# Substitutions in a nanobody modelled against a Sediminicola histidine kinase

The starting design was a nanobody (VHH) for which the model found no reliable placement on its target, a histidine kinase from Sediminicola, possibly represented here by a single domain.

Target sequence: MKEVPHLNYIRELSGGDEVLEKKFIALIKNEFPIEKEIYLENLEDKKYKDTRQMVQKLKPKLNFLGLQEGYRLALRYEEDLQYEDPKLQKEFLEILERIESYINTL

Starting nanobody: QVQLQESGGGLVQAGGSLRLSCVASGREDDEGNAVWFRQAPGKERKFVAAITEDGNIYAESVKGRFTISRDNAKNTVHLQMNSLKPEDTAVYYCHSREGDDIGLYWGKGTQVTVSS

Backbone model:
């Protein structure tokens, strides 16, 4: 079963304020592509400490977009990377691709 | 289990300042996200400010007057409130959400009363 991103939490935080909602969305849309690119570069270069830092930076966006299973996977991936084990990289990339596709529709 | 405790509220004259603190316990990570809400008497809880890894977000009614900040070493988030107005009178709540089944975390709130 594939978890899908959504705006339910952002809308709850915004309380019906469309300007505030748009600010949350814009923050994600502006920062996520840069963070994804840096993450991929670090992973390709096997810089696992830097890769882990990017997972930490990307992780809150999973929370904002309601990806609960993805957030739990990111916590585990973060721990694995501390030990230089990128075994969850494929699964994490699938999450990032899903986020990218979703935020492009916003 | 995360527990949030707000402090720093009180009675202050209009134009004055207060500094609220929110201490998180039961969690060892520095998630980076924290949110302040406020609830005036008879009204719904409203967003005040959020601190995120990518920047801070403020409600328009407090922008330029309130500053949210984080002290990760003490697991504490602060809300510096300057140029306070009577309409800022409310119970202020700290809020945090972790992704999975942990759910939504709210503190007990701290009362801020701004007199004219």

All structures and effects were computed, and none was measured by experiment. Each mutant was compared with the parent sequence, meaning the best design up to that point. Residues are numbered sequentially along each chain, without an antibody numbering scheme.

## G55S

Gly55, in the binder's CDR2, had no assignable partners because the starting pose was uncertain. With serine there, the nanobody was predicted to bind more tightly, and G55S entered the parent sequence. Ser55 rested against the target's Leu27 and hydrogen bonded to its Glu31. A small hydroxyl side chain probably suited this boundary between nonpolar and charged surface.

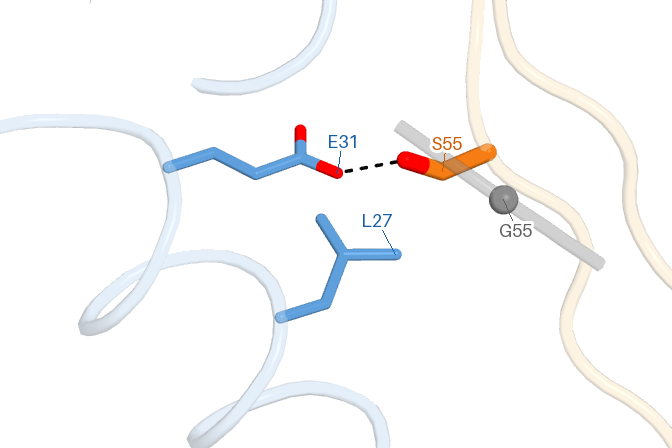
G55S beside target Leu27 and Glu31, with the old side chain gray, the new one orange and target residues blue, as in all close-ups. In every panel, a dashed line is a polar contact in that particular model; some don't hold up in repeat predictions, and the text doesn't count them.

## R97Y

In CDR3, Arg97 lay against target Tyr9 and hydrogen bonded to Asn63, both through its own backbone and to that of the target. Tyrosine left predicted affinity about level and was not kept. The pose shifted: Tyr97 touched Tyr9, Pro60 and Phe64 and retained its backbone bond to Asn63, while binder Asn33 and Val35 lost nonpolar contacts. Gains and losses may have cancelled.

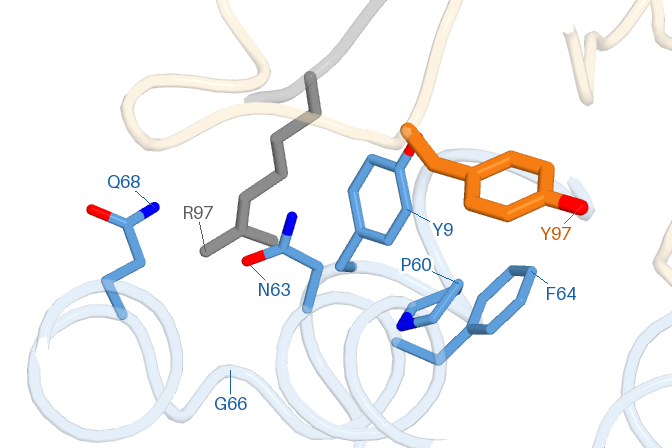
R97Y with target Tyr9, Pro60, Asn63 and Phe64.

## I57V/D101R

Ile57 of CDR2 contacted target Phe24 and Leu27, and the backbone of Asp101 in CDR3 bonded to target Gln68. The double mutant ranked about the same, so the parent stood. The shorter Val57 reached Phe24 but not Leu27, and Arg101 merely grazed Gln68, suggesting that neither lost contact was essential.

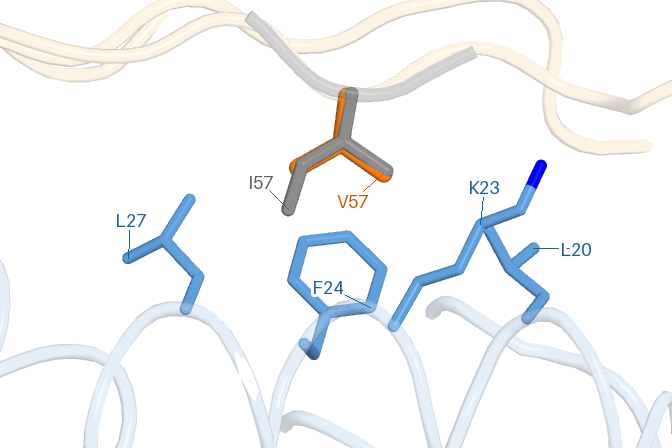
I57V with target Leu20, Lys23, Phe24 and Leu27.

## R97Q

Glutamine replaced Arg97, the binder's link to target Tyr9 and Asn63. Predicted affinity fell sharply, and the mutant was discarded. No dependable pose remained. Since uncharged tyrosine had been tolerated, the loss of side-chain size and reach seemed a better explanation than the loss of charge alone.

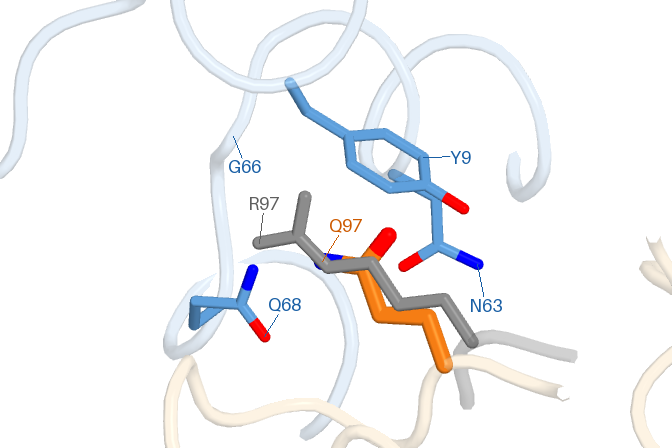
R97Q with target Tyr9, Asn63, Gly66 and Gln68.

## T52V/I57F

In CDR2, Thr52 sat against target Pro60 and Phe64, and Ile57 against Phe24 and Leu27. This mutant was far less likely to bind, by the model, and was rejected. It could no longer be placed with confidence. A rigid ring at position 57 may have crowded the target helix, but the two substitutions were not tested separately.

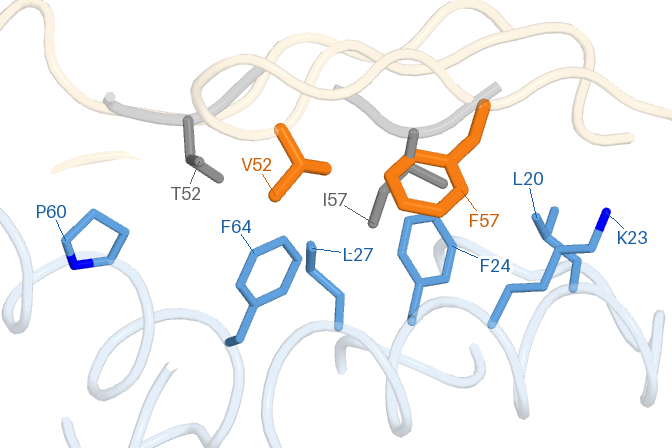
T52V/I57F with target Phe24, Leu27, Pro60 and Phe64.

## G32W

Gly32 of CDR1 only brushed target Tyr71. Tryptophan made no appreciable difference to the ranking and was not retained. The indole found no lasting partner, and neighbouring binder Asn33 lost contact with target Phe64. The site apparently had room for bulk but no pocket to reward it.

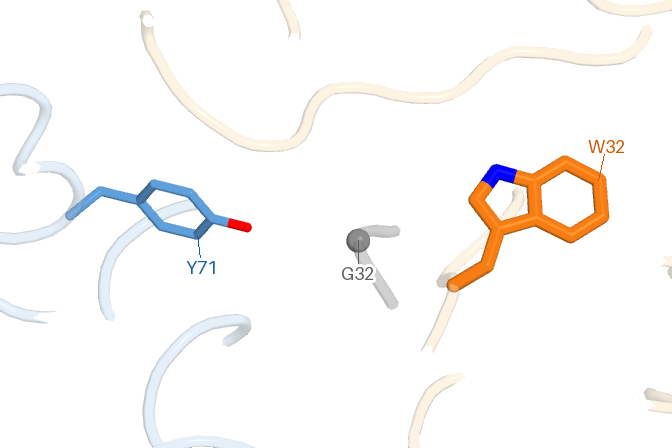
G32W near target Tyr71.

## R97F/D101S

These CDR3 substitutions replaced Arg97, which engaged target Tyr9 and Asn63, and Asp101, whose backbone bonded to Gln68. The mutant was predicted to bind much more weakly and was dropped. Its pose was unresolved. Position 97 was the likelier cause, given its earlier sensitivity, perhaps because phenylalanine lacks the polar tip of arginine and tyrosine; a contribution from Ser101 could not be excluded.

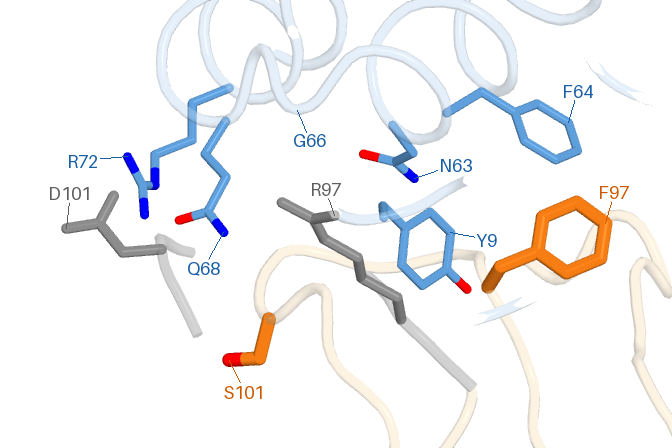
R97F/D101S with target Tyr9, Asn63, Phe64 and Gln68.

## D101Q

Here Asp101, with its backbone hydrogen bond to target Gln68, was changed alone. Predicted affinity held steady, and the parent was unchanged. Gln101 made no persistent contact with the target, so both the bond and the negative charge appeared dispensable.

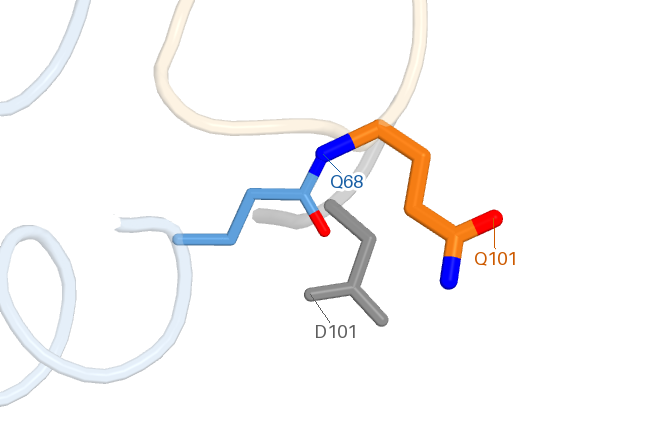
D101Q near target Gln68, with the old binder superposed on the new pose.

## T52A/S55Q

Binder Thr52 touched target Pro60 and Phe64, while Ser55 met Leu27 and bonded to Glu31. The mutant ranked alongside the parent and did not replace it. Ala52 kept Phe64, and Gln55 only skimmed Leu27 and Glu31. The serine hydrogen bond was therefore probably not the whole reason for the earlier gain; replacing a flexible glycine may also have steadied the loop.

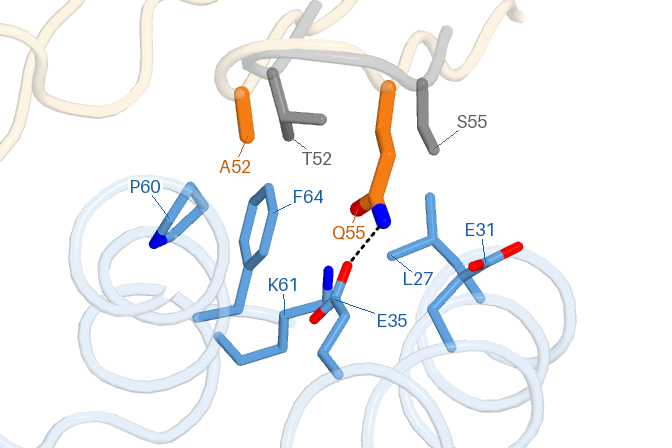
T52A/S55Q with target Leu27, Glu31, Pro60 and Phe64.

## V35T

Val35, at the end of CDR1, lay against target Leu13. With threonine the nanobody was predicted to bind more weakly, so valine stayed. Thr35 hardly reached Leu13, and the backbone bond from binder Tyr58 to target Lys23 disappeared. Because threonine resembles valine in shape, the likely cost was placing a hydroxyl against a nonpolar surface.

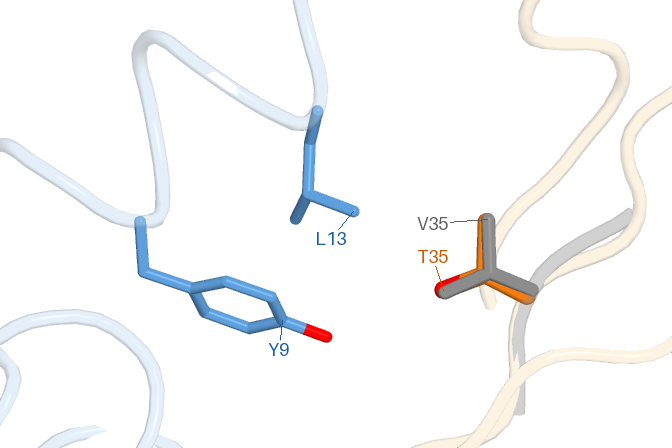
V35T with target Tyr9 and Leu13.

## L104T

Leu104 of CDR3 made only glancing contact with target Tyr9. Predicted affinity rose with threonine, and L104T joined G55S in the parent sequence. Thr104 had no stable target partner, so direct contacts did not explain the gain. An effect on the conformation of CDR3 was one possibility.

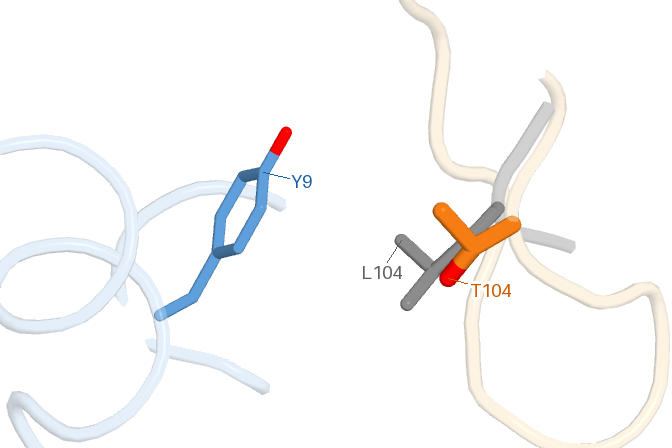
L104T near target Tyr9.

## R97Q/G99H

In the updated parent, Arg97 touched target Tyr9, bonded through its backbone to Asn63 and formed a salt bridge with Glu12; binder Gly99 just brushed Gln68. The mutant ranked far lower and was set aside. Gln97 hydrogen bonded to Tyr9 and lay against it and Phe64, and His99 met Tyr71. However, the links to Glu12 and Asn63 were gone, as was the contact of binder Ile57 with target Lys23. As with R97Q alone, glutamine seemed unable to stand in for arginine.

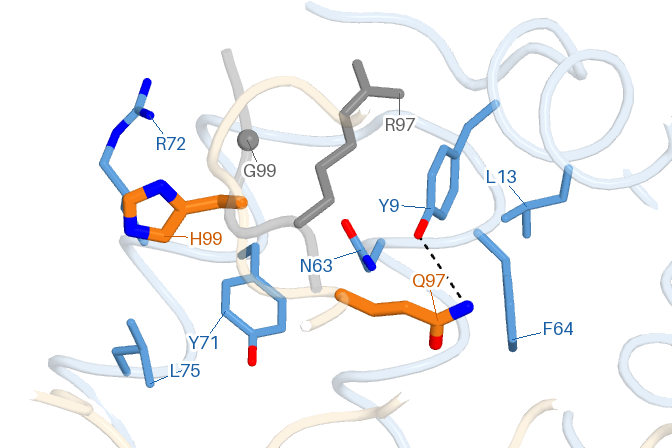
R97Q/G99H with target Tyr9, Asn63, Phe64 and Tyr71.

## G32E

Binder Gly32 now lay at the fringe of target Pro60. Glutamate was about as likely to bind, by the model, and was not adopted. Glu32 formed a salt bridge with target Lys59, and binder Asp101 regained contact with Gln68. An exposed ion pair may have offered little beyond the interactions both charges already had with water.

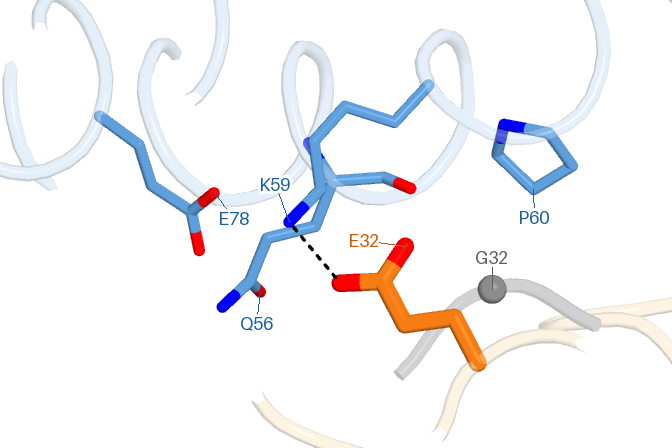
G32E with target Gln56, Lys59, Pro60 and Glu78.

## D54H/D101N

Asp54 of CDR2 formed a salt bridge with target Lys57, although it also lay near the like-charged Glu35; Asp101 had no consistent partner in the parent. Predicted affinity fell, and neither substitution was kept. His54 touched target Glu31 and Lys57 and hydrogen bonded to Glu35, while Asn101 met Gln68. Loss of the Lys57 salt bridge was the more plausible cause, since position 101 had accepted another amide, but D54H was not isolated.

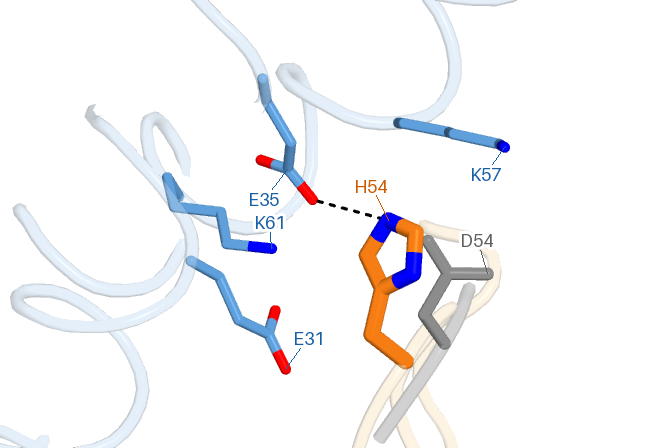
D54H with target Glu31, Glu35, Lys57 and Lys61.

## G32Y

Tyrosine took the place of Gly32, which had only marginal contact with target Pro60. The ranking was essentially unchanged, and glycine remained. Tyr32 did not settle against the target, and binder Asn33 came away from Pro60 and Phe64. Like tryptophan, this ring seemed to find nothing to fill.

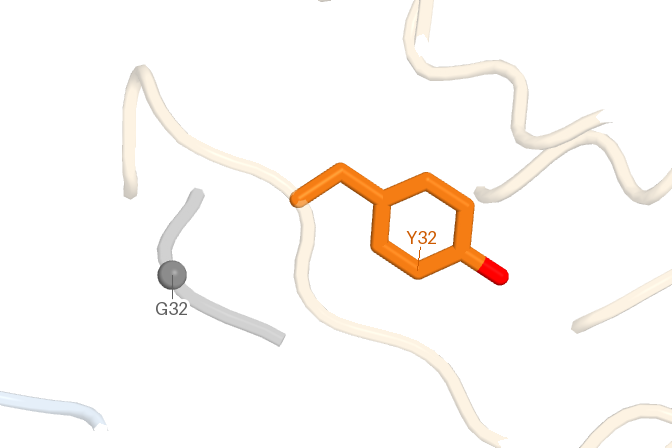
G32Y with the old binder superposed on the new pose and no target residue near enough to be drawn.

## E31N/T52I

The binder's Glu31, in CDR1, grazed target Gln56 and Lys59, while Thr52 contacted Leu27, Pro60 and Phe64. The mutant was predicted to bind more tightly and became the parent sequence. Asn31 lightly touched Lys59, Pro60 and Tyr71, and Ile52 lay against Phe24, Pro60 and Phe64. Binder Asn33 lost Pro60, but Asp54 was no longer close to target Glu35. Isoleucine plausibly fitted the two phenylalanines better, although the gain could not be assigned to either substitution alone.

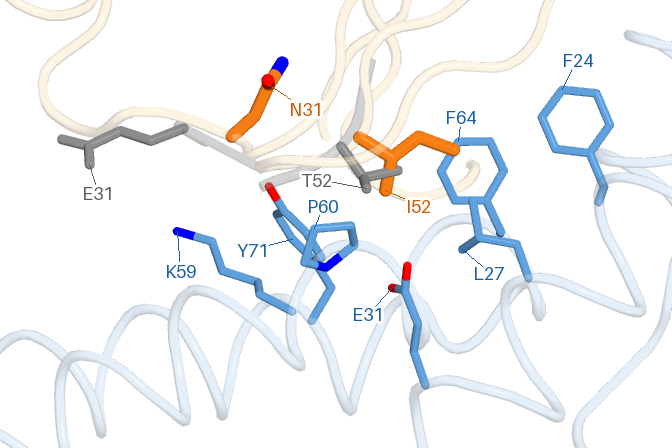
E31N/T52I with target Phe24, Lys59, Pro60, Phe64 and Tyr71.

## G32S/D100F

Binder Gly32 skirted target Pro60, and Asp100 of CDR3 made faint contact with His6, Gly66 and Gln68. Predicted affinity scarcely moved, so the parent was retained. Ser32 had no regular partner, while Phe100 rested on Gly66 and Gln68. This largely polar surface probably offered an aromatic ring little burial.

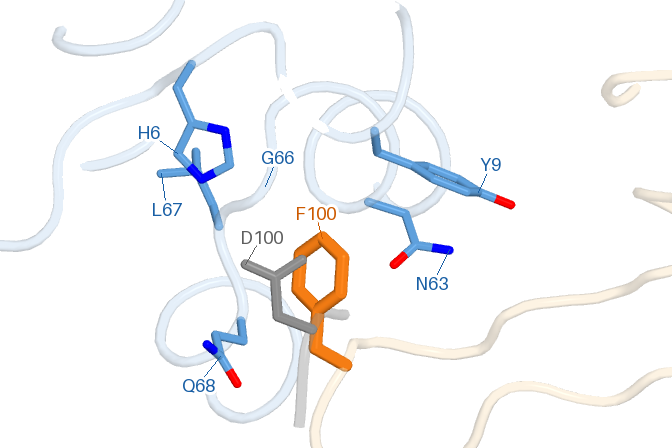
D100F with target His6, Gly66 and Gln68.

## I102T

Ile102 of CDR3 had no sustained contact with the target. The threonine mutant ranked level with the parent and was not carried forward. Thr102 reached target Gln68, but binder Gly99 lost its backbone bond to Asn63, so one interaction may simply have been traded for another.

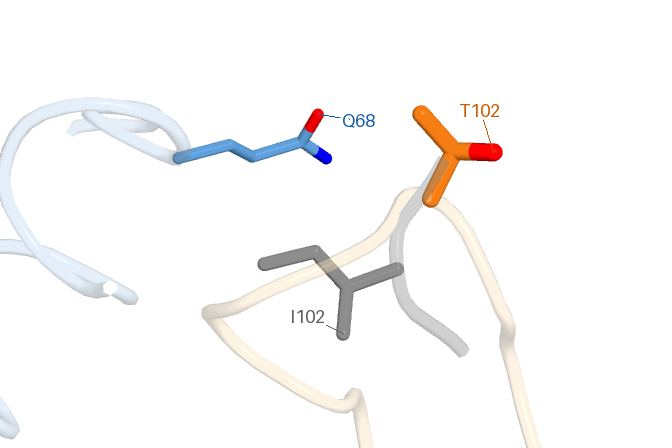
I102T near target Gln68, with the old binder superposed on the new pose.

## D100T/I102P

Asp100, loosely associated with target His6, Gly66 and Gln68, was replaced together with the unengaged Ile102. Predicted affinity rose, and both substitutions were kept. Thr100 lay against target Tyr71 and Arg72 and formed a backbone hydrogen bond to Arg72, while Pro102 met Gln68. Binder Arg97 gained a hydrogen bond to Asn63 as Gly99 lost its own. Proline may have stiffened the loop in a shape that presented Thr100 to the helix, though only the pair was tested.

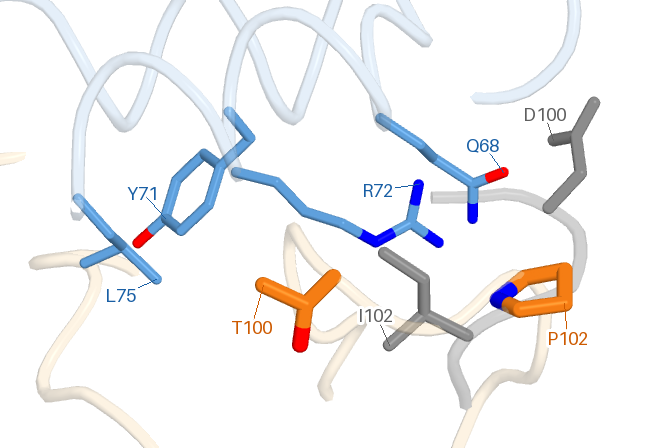
D100T/I102P with target Gln68, Tyr71, Arg72 and Leu75, the old binder superposed on the new pose.

## The final design

The best design overall carried E31N/T52I/G55S/D100T/I102P/L104T. It ranked far higher than the starting nanobody, and its interface was predicted with confidence.

Final sequence: QVQLQESGGGLVQAGGSLRLSCVASGREDDNGNAVWFRQAPGKERKFVAAIIEDSNIYAESVKGRFTISRDNAKNTVHLQMNSLKPEDTAVYYCHSREGTDPGTYWGKGTQVTVSS

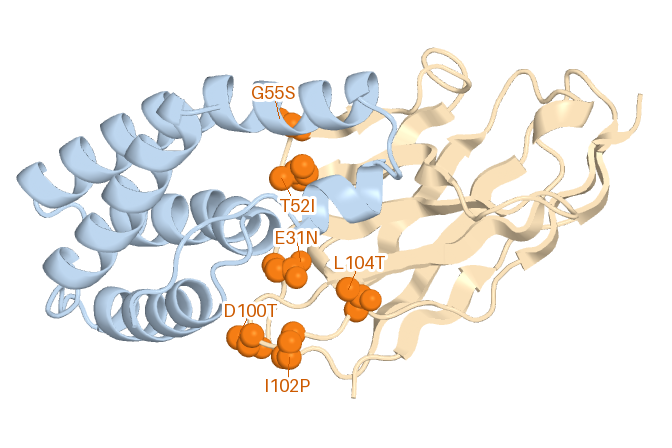
The final complex, with the target pale blue, the binder pale orange and side chains that differ from the start as orange spheres.

## What the predictions favored against this target

The predictions favored nonpolar coverage of a helical face formed by target Leu13, Leu20, Phe24, Leu27 and Phe64. Binder Val35, Ala50, Ile52 and Ile57 supplied much of it, together with framework Phe37 and Phe47, which were never varied. Compact aliphatic side chains suited positions 35, 52 and 57, with some latitude for smaller ones at the latter two.

Around this core, the model favored matched polar groups: binder Ser55 beside target Glu31, and an acidic Asp54 facing Lys57. Untested salt bridges also joined binder Asp29 to target Lys59 and binder Glu60 to target Lys23. In CDR3, position 97 appeared to need a large side chain with a polar end at target Tyr9 and Asn63, arginine and tyrosine ranking alike. Thr100 with Pro102 extended the interface to target Gln68, Tyr71 and Arg72, and threonine was preferred to leucine at 104 without an evident contact.

The predictions argued against glutamine at binder position 97 and a hydroxyl at 35. Less certainly, because each came with another substitution, they argued against phenylalanine at 57 or 97 and histidine at 54. Changes in bulk or charge at the peripheral positions 32 and 101 brought no predicted benefit.